Nanobody design against a RelE/ParE family toxin

The target is a RelE/ParE family toxin of a type II toxin-antitoxin system from Hyphomicrobiales, possibly a single domain of the protein: MRRVLLTAAAQADIEEALDWYKERAPAVVPRFREALQVAVARIAENSKQFPILSHQTRRVLLRRFPYIVIFRETRDRAYIVAVFHASRDIRKFH

The starting binder is a 114-residue nanobody: QVQLVESGGGLVQAGGSLRLSCAASGSILSDYNTGWYRQAPGKQRELVAAILLFGVKSYADSVKGRFTLSRDNAKNTVYLQMNSLKPEDTAVYYCNVEKGRQYWGQGTQVTVSS

Structure prediction before any mutation:
Amino acid sequence: MRRVLLTAAAQADIEEALDWYKERAPAVVPRFREALQVAVARIAENSKQFPILSHQTRRVLLRRFPYIVIFRETRDRAYIVAVFHASRDIRKFH
Amino acid sequence: QVQLVESGGGLVQAGGSLRLSCAASGSILSDYNTGWYRQAPGKQRELVAAILLFGVKSYADSVKGRFTLSRDNAKNTVYLQMNSLKPEDTAVYYCNVEKGRQYWGQGTQVTVSS
């Protein structure tokens, strides 16, 4: 089991995504939050199940949402460093 | 600055229950990752339960179904309800919070006799 933490940049990413859904489809917001909760639980339980993106980073595609969670891990921590729409060029996080 | 005060430890018979409390001052616990660690003599400190991002609760396999986390935001306190206690749960239990830095309580002894 590993602690899962959030960088300030990733917090801003999540707020941006939530604001987008609040404007366009407010009924979806609870489901998006739930998808994030599921991703956090999966990272905490077994972070190695997720594909390596580059160096010490891995990516998680949210269930039922076109968003990617990027996290960096140490022995006992996982830090979510970015959350963005899957259409973005994720190579910029190398 | 965050100060953590643990309480609720003690001696209990196997199969019994205890409720640990971690009261915080100086900051709001809901803004932090909160975890309970334990350390038995001669063993490494292990994370047994945590309140993670977005309120996600996670438990070590050894305590799943027996230990339950809760948080009372009005009292700025996190609780660990420990049921069906076993002798192998005997340890010093530590509250830890993390947001950039880690803060630790001094620990509370839990002793489970057979």
């Amino acid at each position: 089991m590993r602690r899962v933490l959030l960088t300030a940049a990733a917090q801003a990413d999540i707020e941006e995504a939530l604001d987008w859904y609040k404007e366009r489809a407010p009924a979806v917001v609870p489901r998006f939050r739930e998808a994030l909760q599921v991703a956090v639980a999966r990272i905490a339980e077994n972070s190695k199940q997720f594909p390596i993106l580059s160096h010490q980073t891995r990516r998680v595609l949210l269930r039922r949402f076109p968003y990617i969670v990027i996290f960096r891990e140490t022995r006992d921590r996982a830090y979510i460093v970015a959350v963005f729409h899957a259409s973005r060029d994720i190579r910029k996080f190398h | 600055q965050v100060q953590l005060v643990e309480s609720g430890g003690g001696l209990v018979q196997a199969g019994g229950s205890l409720r640990l409390s971690c009261a915080a001052s100086g900051s709001i616990l809901s803004d932090y990752n909160t975890g309970w660690y334990r350390q038995a003599p001669g063993k490494q400190r292990e994370l047994v339960a945590a309140i993670l991002l977005f309120g996600v609760k996670s438990y070590a396999d050894s305590v799943k179904g027996r230990f339950t986390l809760s948080r009372d935001n009005a009292k700025n306190t996190v609780y660990l309800q420990m049921n069906s206690l076993k002798p192998e749960d005997t340890a010093v239990y530590y509250c830890n919070v993390e947001k950039g830095r880690q803060y630790w309580g001094q620990g509370t002894q839990v002793t489970v006799s057979s």

The site combines the target's N-terminal stretch from Met1 to Leu6, a helix face from Leu36 to Glu45, and Arg77 on a nearby strand. In the starting design, the binder's CDR2 lays Leu52, Leu53, Phe54 and Val56 across the N-terminal strand and the helix. Binder Asn33, Tyr37 and Asn96 hydrogen-bond to target Arg3, while Glu98 and Gln102 of CDR3 reach target Arg77. Numbering is sequential along each chain and follows no antibody scheme.

All structures and binding effects here are computed rather than measured, so they may be mistaken. Each candidate is made from, and compared with, the working design, the best one so far. Mutations are always in the binder.

The first candidate, G35A/E98V, greatly reduces predicted binding. In the starting design, Gly35 only grazes target Arg3, while Glu98 rests against target Leu5 and forms a salt bridge with Arg77. The mutant has no reliable placement on the target, so its contacts are unknown. Valine cannot keep the salt bridge, which is a plausible cause, but this pair alone does not separate the two mutations.

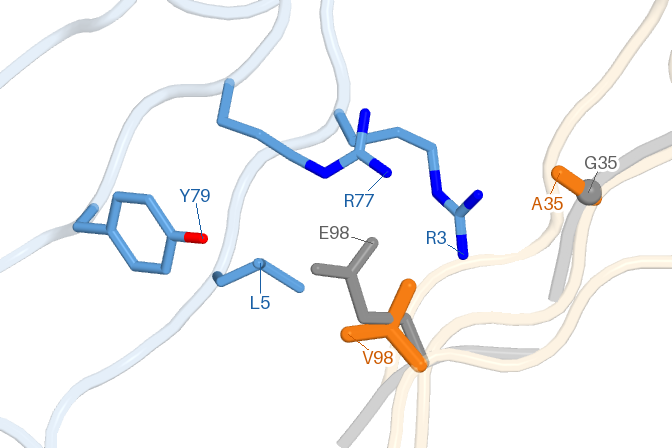
E98V and G35A laid onto the earlier pose, with old side chains in gray, new ones in orange, and target Arg3, Leu5, Arg77 and Tyr79 in blue. Each close-up shows one of several predicted models, with close polar atoms joined by dashes; the description keeps to bonds found in a majority of the models.

With L53I, the modelled interaction gets stronger. Isoleucine meets the same target residues as leucine, namely Val4, Leu5, Leu6 and Val40, and the neighbouring binder Phe54 stops packing against target Gln37. The contacts do not explain the gain, though a side chain branched closer to the backbone may fit this nonpolar patch better. L53I enters the working design.

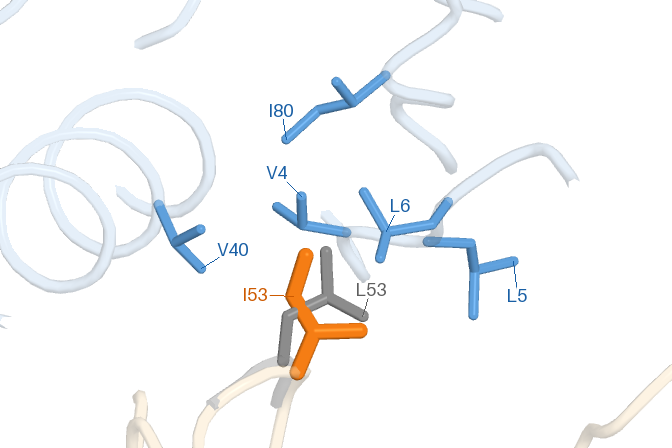
L53I among target Val4, Leu5, Leu6, Val40 and Ile80.

Q102E, in CDR3, is predicted to stabilize the complex. The glutamine's hydrogen bond to target Arg77 becomes a salt bridge. Glutamate has nearly the same size and shape, so the benefit probably comes from placing a negative charge beside the positive guanidinium group. This mutation is carried forward.

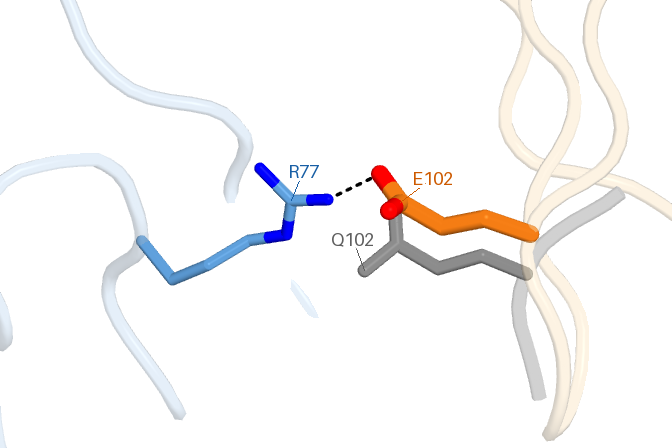
Q102E beside target Arg77.

For N33H/I53S, predicted binding is sharply reduced. Before the change, Asn33 in CDR1 makes a backbone hydrogen bond with target Arg3 and lies against Leu5, and Ile53 covers the nonpolar patch around target Val4, Leu6 and Val40. Afterwards no dependable binding mode emerges. A small, polar serine would cover that patch poorly and a histidine ring might crowd the strand, so either or both could be responsible.

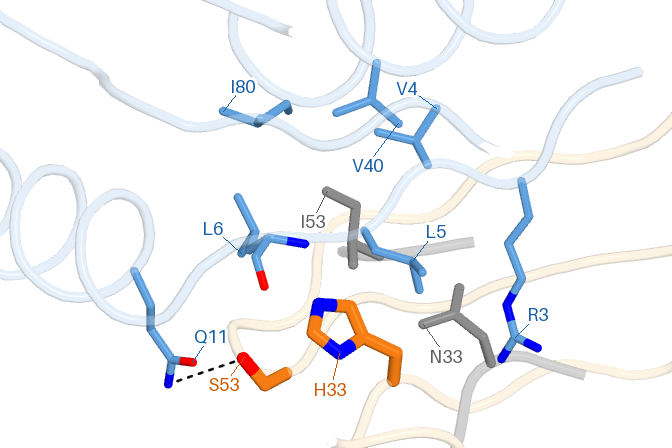
N33H and I53S with nearby target residues, including Arg3, Val4, Leu5, Leu6 and Val40.

I53F on its own makes the modelled interaction much weaker. Isoleucine fits between the target's strand and Val40 of its helix, whereas the phenylalanine variant cannot be placed with any certainty. Hydrophobicity alone is evidently not enough. Since leucine and isoleucine both fit, the likely problem is that a rigid aromatic ring needs more room than the site offers.

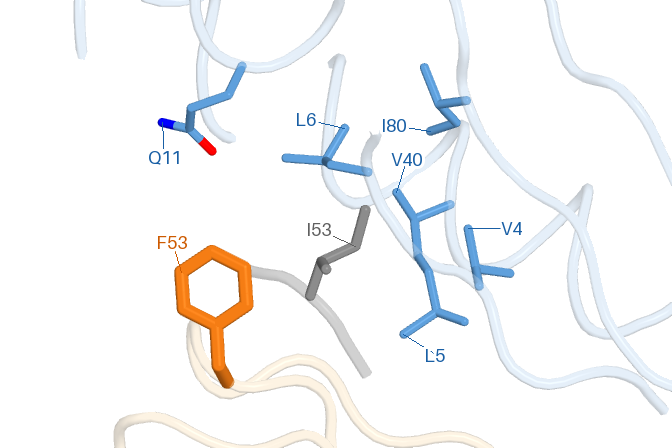
I53F laid onto the earlier pose, near target Val4, Leu5, Leu6 and Val40.

The CDR1 pair I28K/N33E improves predicted binding. Position 28 has no lasting contact with the target as either residue. Glu33 keeps the backbone hydrogen bond to target Arg3 and the packing against Leu5, and adds a salt bridge to Arg3. Binder Glu98 also gains a salt bridge to Arg3 and contact with Leu5, while binder Ile53 loses its own contact with Leu5. The extra charge pairing around Arg3 is the likeliest explanation, although neither mutation is tested alone. Both join the working design.

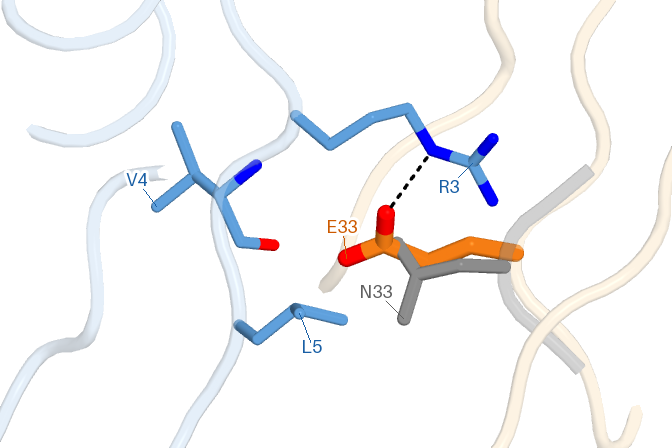
N33E next to target Arg3, Val4 and Leu5.

F54V/S58I is predicted to destabilize the complex severely. In the working design, Phe54 leans on target Leu36 and Val40 and makes a backbone hydrogen bond with Gln37, while Ser58 just brushes target Met1, Ala44 and Glu45. The candidate yields no trustworthy arrangement. Valine may be too short to replace the ring against the helix, and isoleucine may be too bulky at position 58.

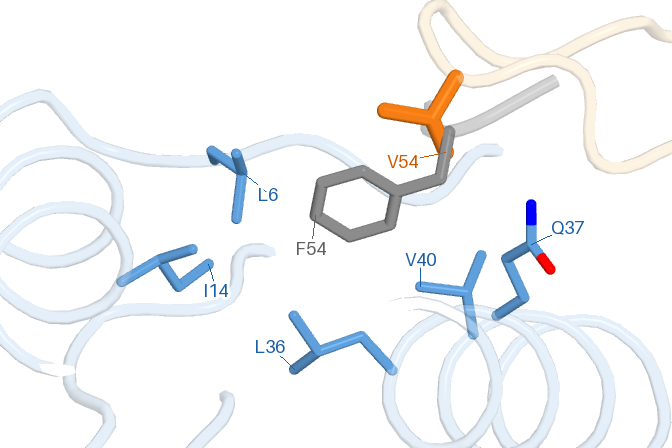
F54V laid onto the earlier pose, with target Leu6, Ile14, Leu36, Gln37 and Val40.

F54L leaves predicted binding essentially unchanged. Leucine retains the contact with target Leu36 and the backbone hydrogen bond to Gln37, and packs against Gln37 in place of Val40. An aromatic ring therefore seems dispensable here if a suitably shaped nonpolar side chain replaces it. With nothing gained, the working design keeps Phe54.

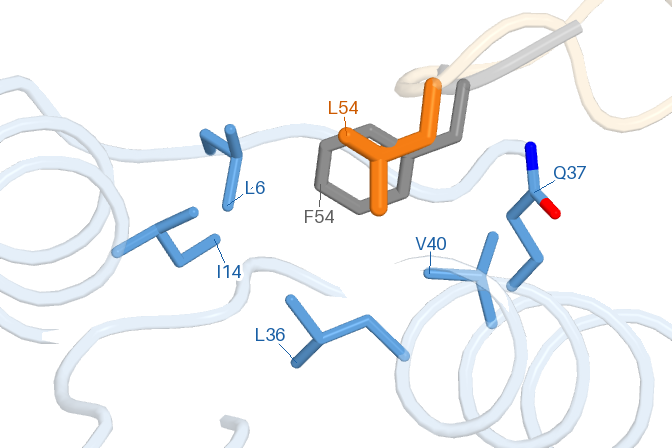
F54L facing target Leu36, Gln37 and Val40, with Leu6 and Ile14 nearby.

In D31E/F54L, the modelled interaction is about as strong as in the working design. Position 31 of CDR1 makes no persistent target contact as aspartate or glutamate. Leu54 behaves as it does alone, holding on to target Leu36 and exchanging packing on Val40 for Gln37. Neither mutation is kept.

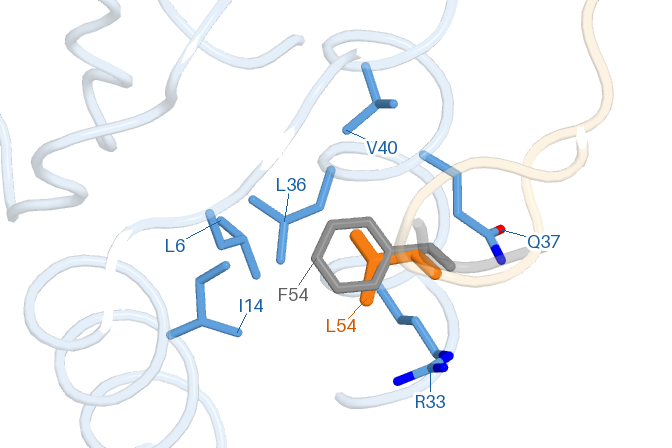
F54L with target Leu6, Ile14, Arg33, Leu36, Gln37 and Val40.

D31E alone has no appreciable effect on predicted binding. The side chain grows by a methylene group, keeps its charge and still does not engage the target. A conservative change outside the interface has little to act on, and Asp31 stays.

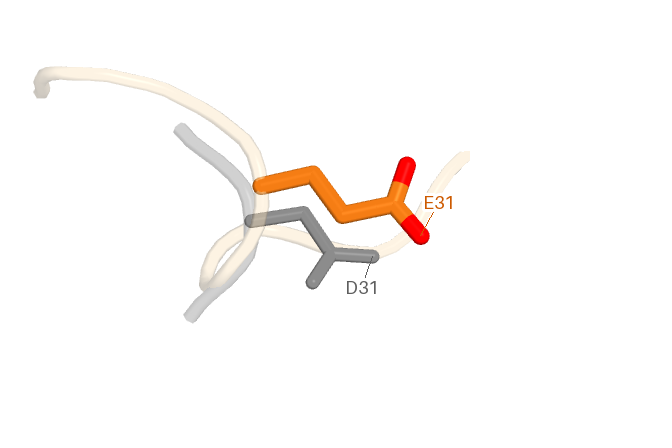
D31E, with no target residue close enough to be drawn.

With F54M/V56I, the modelled interaction becomes far weaker. Met54 leaves target Leu36, Gln37 and Val40 for Leu6, Gln11, Ile14 and Glu15. Ile56 takes over the vacated patch, whereas Val56 lay on target Gln37, Val40 and Ala41. Binder Leu52 moves from target Arg3 to Leu6, Ile53 loses target Val4, and Glu33 loses its salt bridge to target Arg3. Binder Asp61 also comes close to target Glu45, which carries the same charge. Together these changes suggest that two seemingly mild substitutions shift the binder on the site, at the expense of its charge pairing.

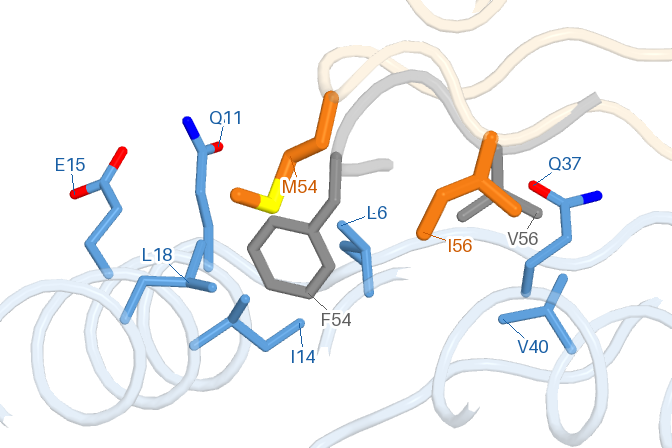
F54M and V56I with the old binder laid onto the new pose, near target Leu6, Gln11, Ile14, Glu15, Gln37 and Val40.

F54N causes a large drop in predicted binding. No convincing complex forms in the model, so there are no new contacts to inspect. Asparagine is short and polar, and is presumably a poor partner for target Leu36 and Val40. Set beside the tolerated leucine, which has a similar branched shape, it points to a need for nonpolar surface at this position.

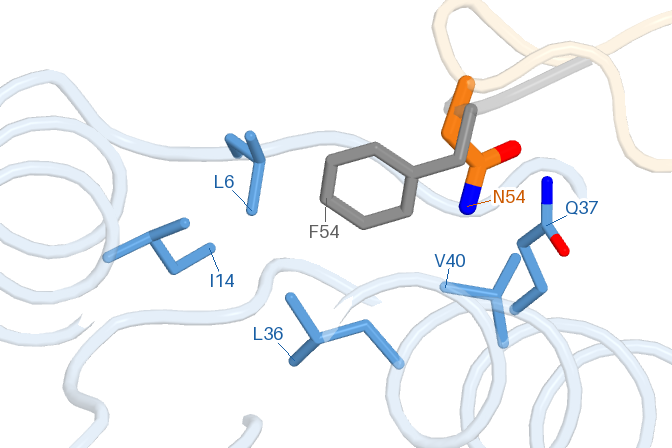
F54N laid onto the earlier pose, beside target Leu6, Ile14, Leu36, Gln37 and Val40.

G35F is predicted to destabilize the complex greatly. Where glycine scarcely reaches target Arg3, phenylalanine presses against it, and binder Glu102 gains a salt bridge to the same arginine. However, binder Glu33 loses both its salt bridge and its backbone hydrogen bond to Arg3, and binder Tyr37 loses its hydrogen bond too. The ring appears to take up the space in which Arg3 meets these partners, and the new contacts do not make up for them.

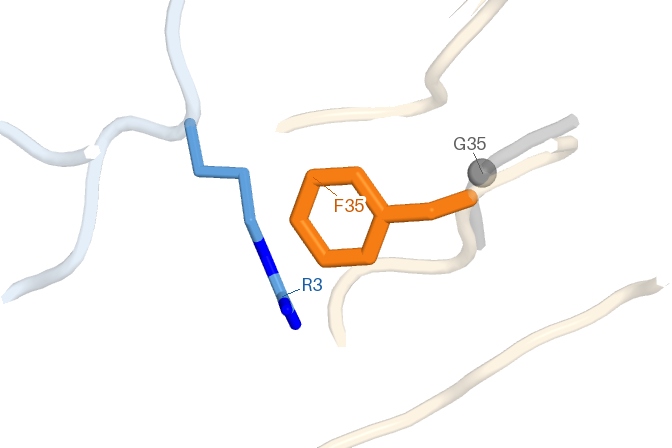
G35F beside target Arg3.

After E102D, predicted binding stays about the same. The shorter aspartate still forms the salt bridge with target Arg77, although binder Glu98 loses its bridge to target Arg3. Taken with Q102E, this suggests that charge matters more than length at position 102. The working design retains Glu102.

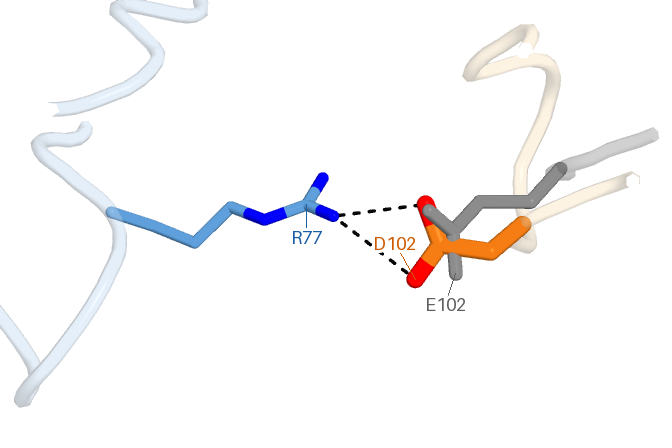
E102D beside target Arg77.

L52Y/S58F weakens the modelled interaction by a wide margin. Leu52 normally sits against target Arg3 and Val40, and Ser58 is in only glancing contact with target Met1, Ala44 and Glu45. With aromatic rings at both positions, the binder finds no well-defined position on the target. Crowding is a reasonable guess, but it cannot be assigned to either mutation alone.

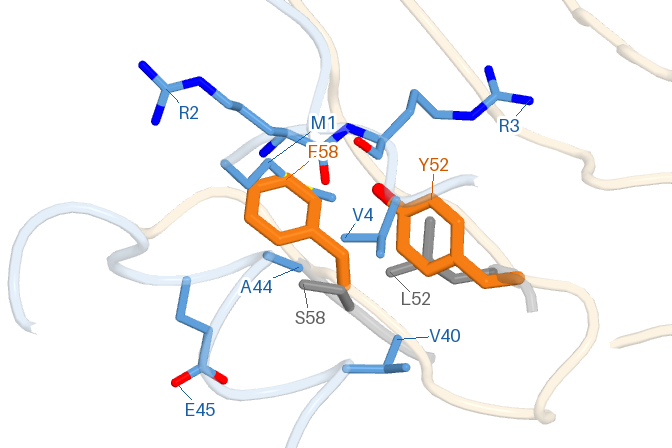
L52Y and S58F laid onto the earlier pose, near target Met1, Arg3, Val40, Ala44 and Glu45.

G35A/V97G is predicted neither to stabilize nor to destabilize the complex noticeably. Ala35 packs against target Arg3 more fully than glycine does, while position 97 gives up its marginal contact with that residue. Neither mutation is adopted. Because alanine is tolerated here, E98V becomes the more likely cause of the loss in G35A/E98V, though the two candidates have different backgrounds.

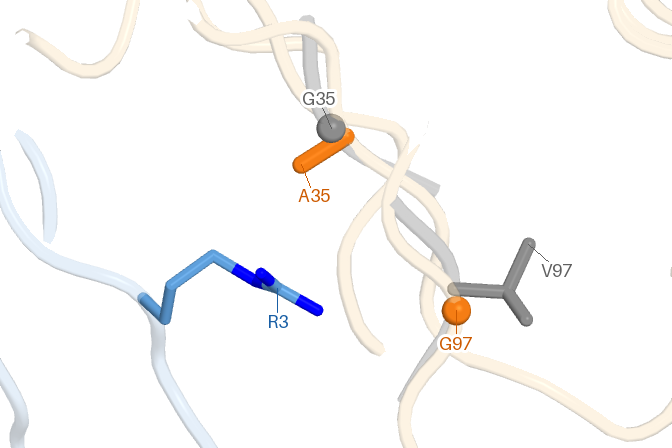
G35A and V97G near target Arg3.

The best design overall carries I28K/N33E/L53I/Q102E: QVQLVESGGGLVQAGGSLRLSCAASGSKLSDYETGWYRQAPGKQRELVAAILIFGVKSYADSVKGRFTLSRDNAKNTVYLQMNSLKPEDTAVYYCNVEKGREYWGQGTQVTVSS

Its predicted binding is greatly improved over the starting design, and its modelled interface is of moderate confidence.

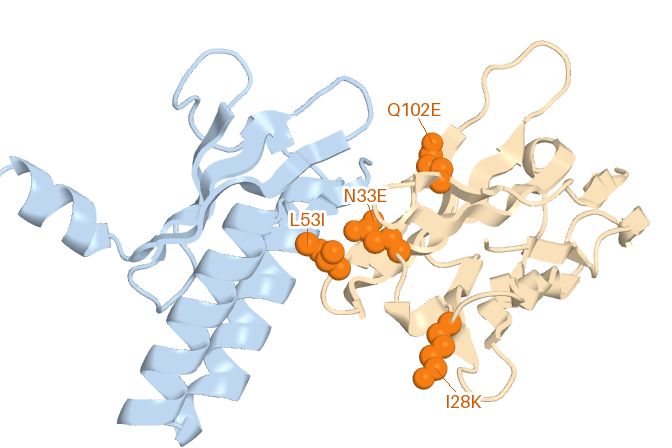
The whole final complex, with the target in pale blue, the binder in pale orange and the side chains that differ from the start as orange spheres.

Against this target, the predictions favor acidic side chains around Arg3 and Arg77. Binder Glu33 pairs with the former, glutamate or aspartate at 102 pairs with the latter, and Glu98 can reach both. Binder Tyr37 and Asn96 add hydrogen bonds to Arg3, and a small residue at 35, glycine or alanine, appears to leave room for this network. Framework Leu47, against target Met1 and Arg3, and Lys64, paired with target Glu45, also belong to the modelled interface, though no candidate tests them.

The predictions also favor closely fitted nonpolar side chains in CDR2, gathered around target Val40: isoleucine at 53 and phenylalanine or leucine at 54, flanked by Leu52 and Val56. They disfavor phenylalanine at 35 or 53 and the polar asparagine at 54. Removing the charge at 98, putting serine at 53 or valine or methionine at 54, and enlarging 52, 56 or 58 also look risky, although that evidence comes only from paired mutations.